The target is the large ribosomal subunit protein eL18 from Methanosarcina mazei.

Target sequence: MGKKSLVKLTRKTNPRIVSLILTLKDRANVDSAPIWKDIAKRLEAPSRNYAAVNISKINRHTAENDVLLVPGKVLGAGLLDHPVTVAAVTFSESAVEKITEAGGKCLSVEEIMEANPKGSGIRIFR

Starting minibinder sequence: SEEEELRAYVKEVVEKFMKEYPKIQKELAELEAEYAAGGKKKAMLEYLIREAETELRILEYLLRKAFQAMAEYLERKARNGQ

The two are predicted to dock like this:
């Protein structure tokens, strides 16, 4: 990212998102992993366009031990009856409790990038 | 100018770092103490501890990027001023 773009980005967007966008773009180049560039582009959009995914949707659309990424927030409505690994920008407290109680894990996007640099096997939820 | 914008940007990043970094360190220490004391909410405390650690790394990263941008500008300026 050019120096002019860096200054503009940091003035317009909260620091957590700025850092995440920069890291995703760098990871996409270093590891030839276009998934991270796709997520970065999504997070450059207005925050009203970010994903908001409830536990019930996760329960309906995943199997035991699936790994998913929500480019946005995971909300706590519904029940989860199997373990999943969920990466997101943020989680409600209730979502953390329900995912953990089902035997799953809550990760940041930064954490899942480090654990799986190529992003293989990760499902993107909207 | 480009230099004035970069200096203002670096100053803003440094000021935010100096304000927030010790505050988050204190929050992290409080969370770690609560986790060490045991009891319920272990999974929630683990998540919050990781989030605080991530926020510290974010502040460090943005500081580093700001100084890198200034260093790159100064290097270009020196090359062009030969």
């Amino acid at each position: 990212m050019g120096k002019k773009s860096l200054v503009k980005l940091t003035r317009k967007t909260n620091p957590r998102i700025v850092s995440l966008i920069l890291t995703l773009k760098d990871r996409a180049n270093v590891d030839s992993a276009p998934i991270w560039k796709d997520i970065a582009k999504r997070l450059e959009a207005p925050s009203r366009n970010y994903a908001a995914v409830n536990i019930s949707k996760i329960n309906r659309h995943t199997a035991e031990n699936d790994v998913l990424l929500v480019p946005g927030k995971v909300l706590g409505a519904g029940l989860l009856d199997h373990p999943v690994t969920v990466a997101a920008v943020t989680f409600s407290e209730s979502a953390v409790e329900k995912i953990t109680e089902a035997g799953g894990k809550c990760l940041s996007v930064e954490e899942i990038m480090e654990a799986n640099p190529k992003g293989s096997g990760i499902r993107i939820f909207r | 100018s480009e230099e004035e914008e970069l200096r203002a940007y670096v100053k803003e990043v440094v000021e935010k770092f100096m304000k927030e970094y010790p505050k988050i360190q204190k929050e992290l220490a409080e969370l770690e103490a609560e986790y060490a004391a045991g009891g319920k909410k272990k999974a929630m405390l683990e998540y919050l501890i990781r989030e605080a650690e991530t926020e510290l790394r974010i502040l460090e990263y943005l500081l580093r990027k700001a100084f890198q941008a200034m260093a790159e500008y100064l290097e270009r300026k020196a090359r062009n001023g030969q």

All structures and effects described here come from computer predictions of the interface, not from measurements.

The first mutant changes the binder's arginine 76 to tyrosine, in its second helix. The starting design has no reliably predicted position on the target, so Arg76 has no known partners. Computed binding stays about the same. Trading a positive charge for an aromatic ring leaves the binder's placement just as uncertain, and the starting sequence remains the working design.

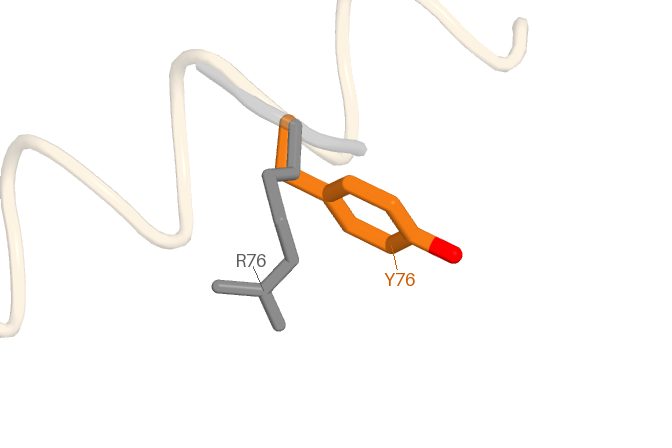
Arginine 76 to tyrosine, with the old binder laid onto the new pose, the old side chain in gray and the new one in orange; target residues, blue in the close-ups, are here too distant to be drawn. The close-ups each come from a single predicted structure, whose polar contacts are dashed; the discussion ignores those that don't recur across predictions.

In the binder's first helix, the next mutation is valine 14 to alanine, again with no contacts to assign to the old residue. There is no real change in computed binding. Ala14 makes no consistent contact with the target, and the smaller side chain is not kept.

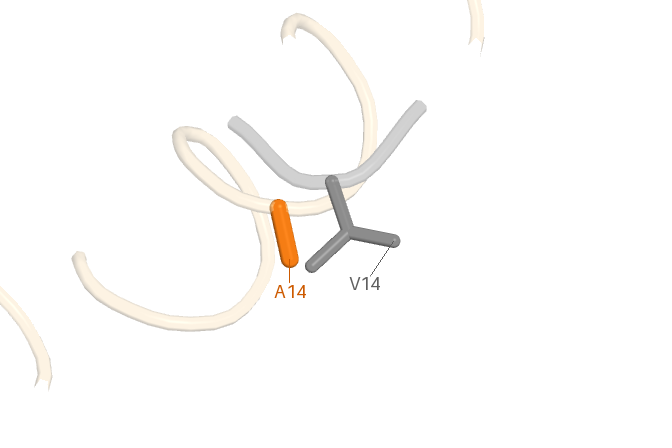
Valine 14 to alanine, with no target residue near enough to be drawn.

Another mutant takes the binder's arginine 76 to tryptophan, putting the largest aromatic side chain in place of a residue whose partners are unknown. Computed binding holds level, and the complex is still poorly defined. Since neither ring makes a difference, position 76 is probably not what limits this design.

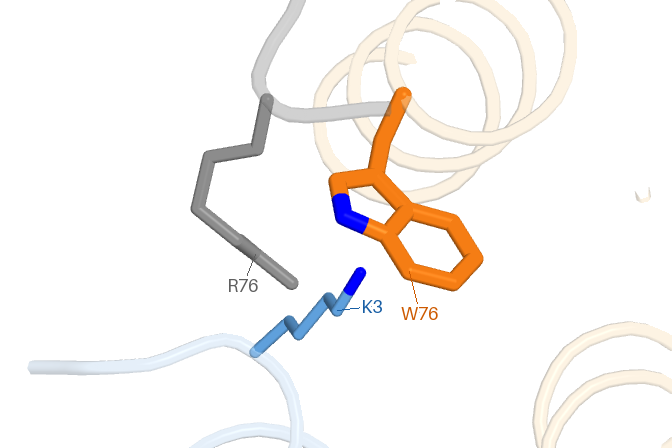
Arginine 76 to tryptophan, shown with the target's Lys3.

Changing leucine 62 to serine puts a small polar group in the binder's second helix, where the contacts of Leu62 cannot be read. Computed binding goes down, so leucine stays. The mutant has no dependable pose to explain this, though removing a leucine generally costs nonpolar surface that could pack against a partner or within the fold.

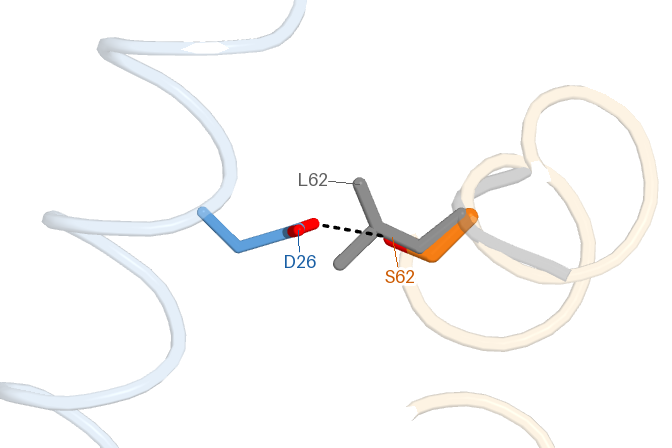
Leucine 62 to serine, with the old binder laid onto the new pose and the target's Asp26 drawn.

On the same helix, the mutation of arginine 50 to tyrosine replaces another residue with unresolved contacts. The result is a drop in computed binding, and the working design keeps its arginine. Tyr50 cannot be placed with confidence either, so the cause could be the lost charge or the added ring.

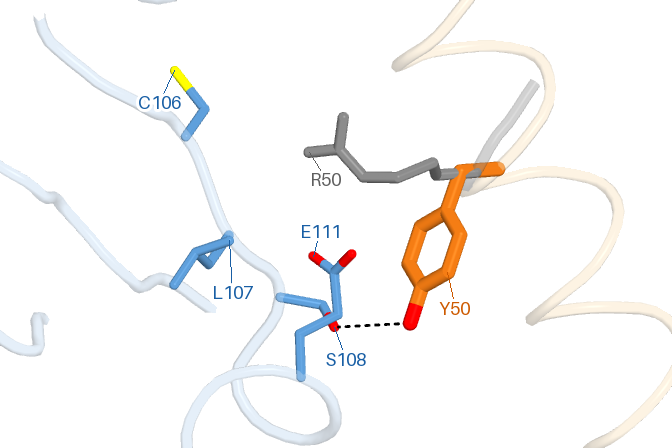
Arginine 50 to tyrosine, with Cys106, Leu107, Ser108 and Glu111 of the target.

One helical turn away, a mutant converts the binder's tyrosine 47 to valine. What Tyr47 touches in the starting design is uncertain. Computed binding falls, and the mutation is dropped. No trustworthy contacts account for the loss, but valine offers less surface than tyrosine and its branched shape is less suited to a helix, and either could matter.

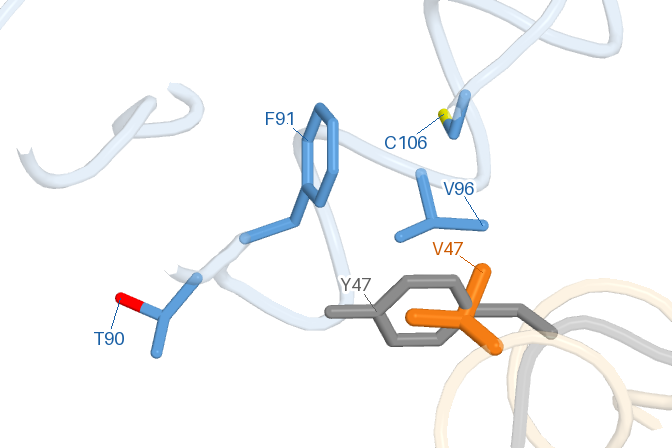
Tyrosine 47 to valine, with the target's Thr90, Phe91, Val96 and Cys106.

Next comes lysine 65 to methionine, which removes a charge from the binder's second helix while preserving a long, flexible side chain. Lys65 has no assignable partner at this stage. Computed binding is essentially unchanged. The binder's position remains unsettled, so the result says little about the local chemistry, and lysine is retained.

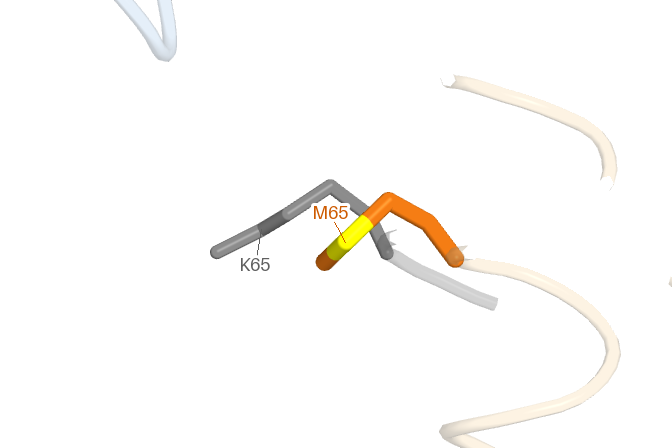
Lysine 65 to methionine, with no target residue within drawing range.

The mutation of arginine 50 to glycine removes this binder side chain altogether, its contacts still undefined. Computed binding goes down, again without a reliable pose, and arginine stays. Glycine can loosen a helix, but tyrosine also fares worse here, so the simplest inference covering both is that arginine itself supplies something useful, perhaps its charge.

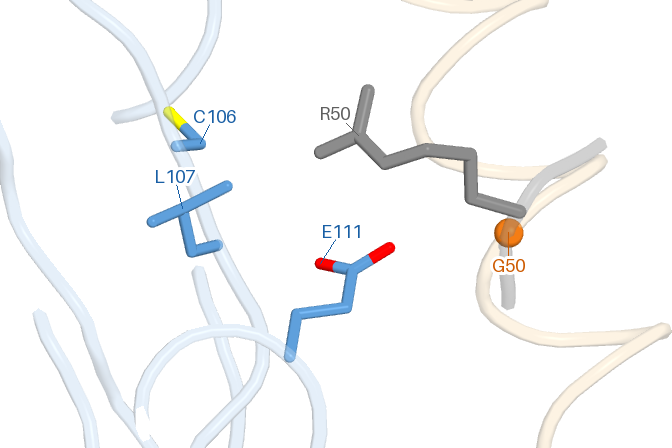
Arginine 50 to glycine, with Cys106, Leu107 and Glu111 of the target.

Back in the binder's first helix, a mutant changes lysine 16 to leucine. Like the rest of the starting design, Lys16 has no established contacts. Computed binding goes up by a large margin, and this mutant becomes the working design. The binder now has a defined position, with Leu16 resting against the target's Pro15 and Ser19. The nonpolar ring of proline is a natural partner for leucine, whereas burying lysine there would mean stripping water from a charged group. That better match probably helps the whole binder settle.

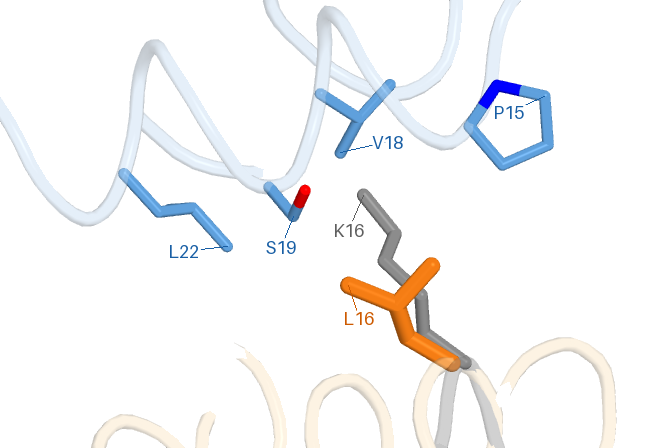
Lysine 16 to leucine, with the old binder laid onto the new pose and the target's Pro15, Val18, Ser19 and Leu22 drawn.

With Leu16 in place, the next mutation is tyrosine 9 to leucine. The binder's Tyr9 lies against Met1 and Leu6, at the beginning of the target chain. Computed binding hardly moves. Leu9 keeps the contact with Leu6 and gives up Met1, which suggests that touching the very tip of the target adds little. The working design keeps Tyr9.

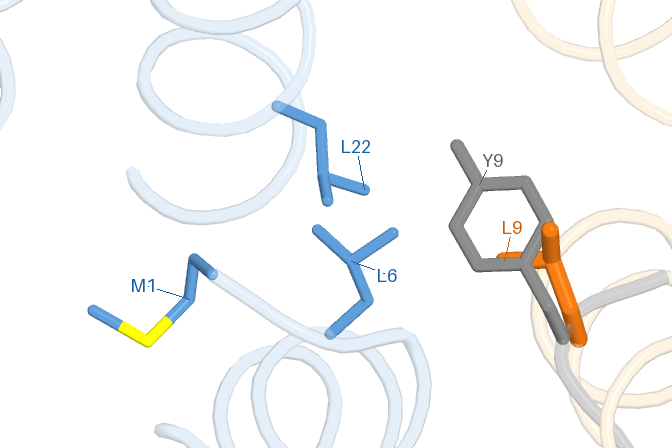
Tyrosine 9 to leucine, with the target's Met1, Leu6 and Leu22.

In the binder's second helix, methionine 44 to phenylalanine alters a residue that sits against the target's Glu93 and Val96. Computed binding rises, and the mutation is carried forward. Phe44 touches the same residues, while the binder's nearby Tyr47 gains contact with the target's Val96 and loses it with Leu107. A broad, rigid ring may cover the valine and the carbon stem of the glutamate better than flexible methionine does, and the altered packing of Tyr47 may also contribute.

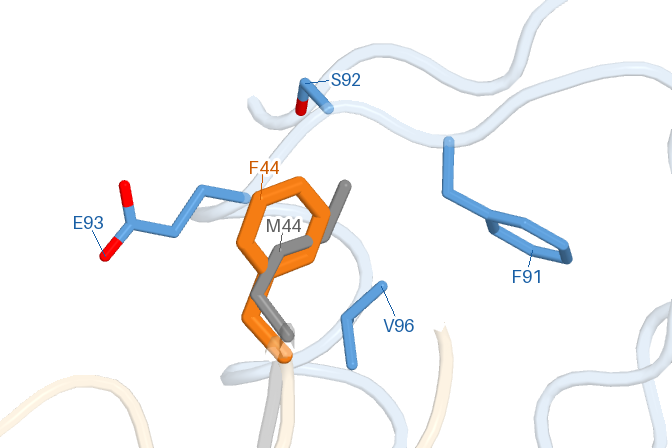
Methionine 44 to phenylalanine, with Phe91, Ser92, Glu93 and Val96 of the target.

Farther along that helix, a mutant changes tyrosine 61 to histidine. Tyr61 both leans on and hydrogen bonds to the target's Asp26 and Arg27. Computed binding goes down, so tyrosine stays. His61 only grazes Asp26, probably because its shorter side chain cannot reach as far as the tyrosine hydroxyl, and the binder's Thr54 loses the target's Glu111. In the binder's first helix, Ala8 now meets the target's Lys3, and Glu12 touches the target's Val7 and hydrogen bonds to its Thr10. Those new contacts evidently do not make up for the loss.

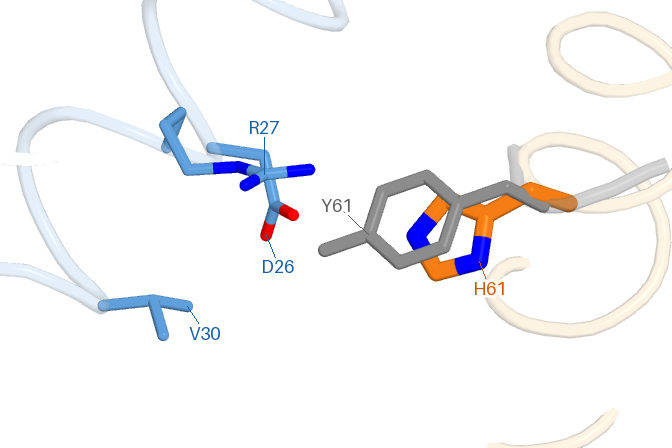
Tyrosine 61 to histidine, with the target's Asp26, Arg27 and Val30.

The mutation of phenylalanine 44 to tyrosine adds a hydroxyl to the binder ring that covers the target's Glu93 and Val96. Computed binding comes out about even, and Phe44 stays. Tyr44 has the same partners, suggesting that the ring is what counts. Elsewhere, the binder's Glu5 and Tyr9 pick up the target's Lys3, its Glu12 reaches the target's Val7, and its Thr54 parts from the target's Glu111, all without a net effect.

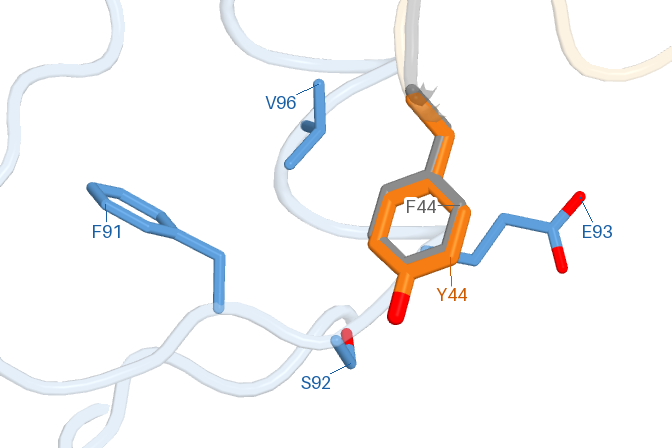
Phenylalanine 44 to tyrosine, with the target's Phe91, Ser92, Glu93 and Val96.

A charge-preserving mutation, lysine 65 to arginine, replaces a binder residue that now forms a salt bridge with the target's Asp26. Computed binding goes up slightly, and Arg65 joins the working design. It keeps the salt bridge and also lies against Asp26, so its broad, flat charged group may fit a little more closely. Methionine at this position was neutral, but in a binder with no settled pose, where there may have been no salt bridge to lose.

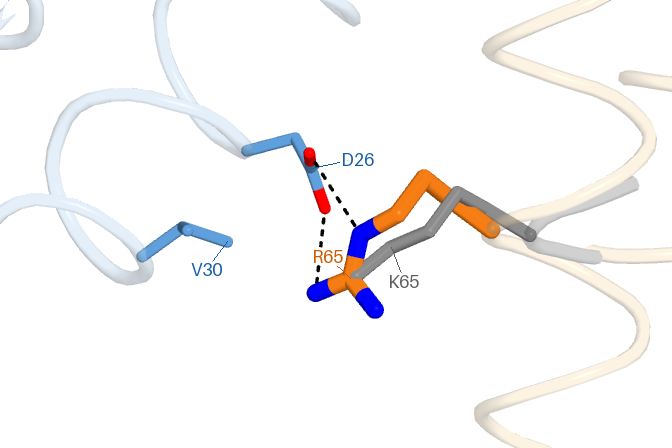
Lysine 65 to arginine, with Asp26 and Val30 of the target.

Phenylalanine 44 to tyrosine is then tried in the binder carrying Arg65, where Phe44 still contacts the target's Glu93 and Val96. Once more, computed binding is about the same, and phenylalanine is kept. Tyr44 preserves both contacts. The binder's Tyr61 gains the target's Thr23 but loses its hydrogen bond to Arg27, and the binder's Leu16 slips off the target's Pro15. These distant shifts differ from those seen before with this mutation, so they may reflect variation between predictions more than the hydroxyl itself.

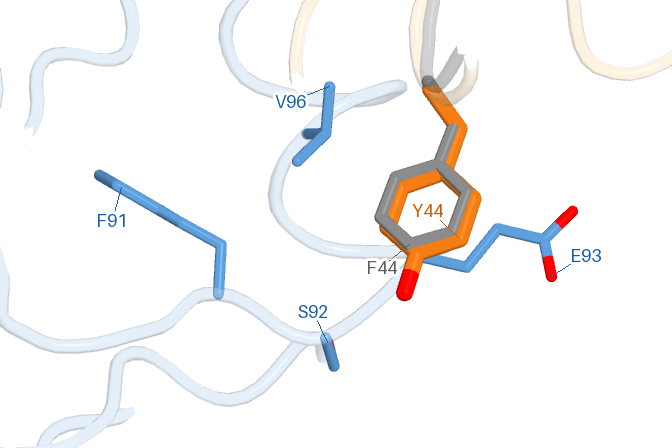
Phenylalanine 44 to tyrosine in the Arg65 binder, with the target's Phe91, Ser92, Glu93 and Val96.

The best design of the series combines lysine 16 to leucine, methionine 44 to phenylalanine and lysine 65 to arginine. Its computed binding is far above that of the start, and its interface is predicted with confidence.

Final sequence: SEEEELRAYVKEVVELFMKEYPKIQKELAELEAEYAAGGKKKAFLEYLIREAETELRILEYLLRRAFQAMAEYLERKARNGQ

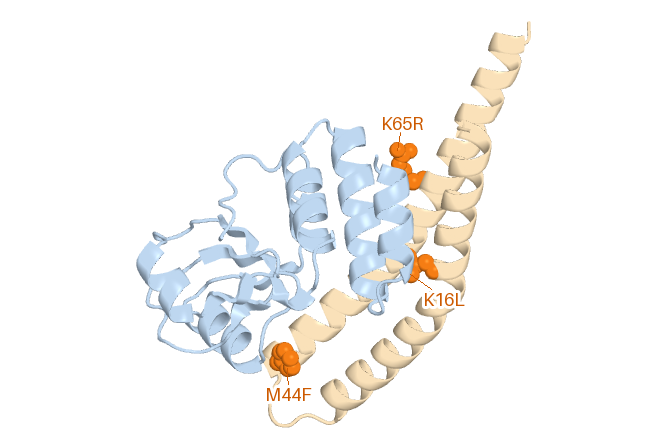
The whole final complex, with the target in pale blue, the binder in pale orange and the side chains that differ from the start as orange spheres.

For this target, the predictions favor a binder that covers nonpolar patches and pairs with the charges around them. On the binder's first helix, position 16 does much better with leucine than with lysine against the target's Pro15 and Ser19. The second helix supplies most of the interface. Position 44 favors an aromatic ring, either phenylalanine or tyrosine, over the target's Glu93 and Val96. The binder's Tyr47 lies against the target's Phe91, Val96 and Cys106, and its Leu62 against the target's Ser19, Leu22 and Thr23. These final contacts may explain why smaller residues fare worse at both positions, although those mutants had no reliable pose.

Among polar contacts, the predictions favor tyrosine at binder position 61, hydrogen bonding to the target's Asp26 and Arg27, and long, positive side chains facing the target's acidic residues. The binder's Arg50 forms a salt bridge with the target's Glu111 and a hydrogen bond to the backbone of its Cys106, while arginine at binder position 65 has a slight edge over lysine beside Asp26. Salt bridges also join the binder's Glu51 and Arg57 to the target's Arg16 and Glu114, respectively, though no mutant tests them. The choices to avoid, by these predictions, are lysine at binder position 16, small replacements at 47 or 62, histidine at 61 and the loss of arginine at 50.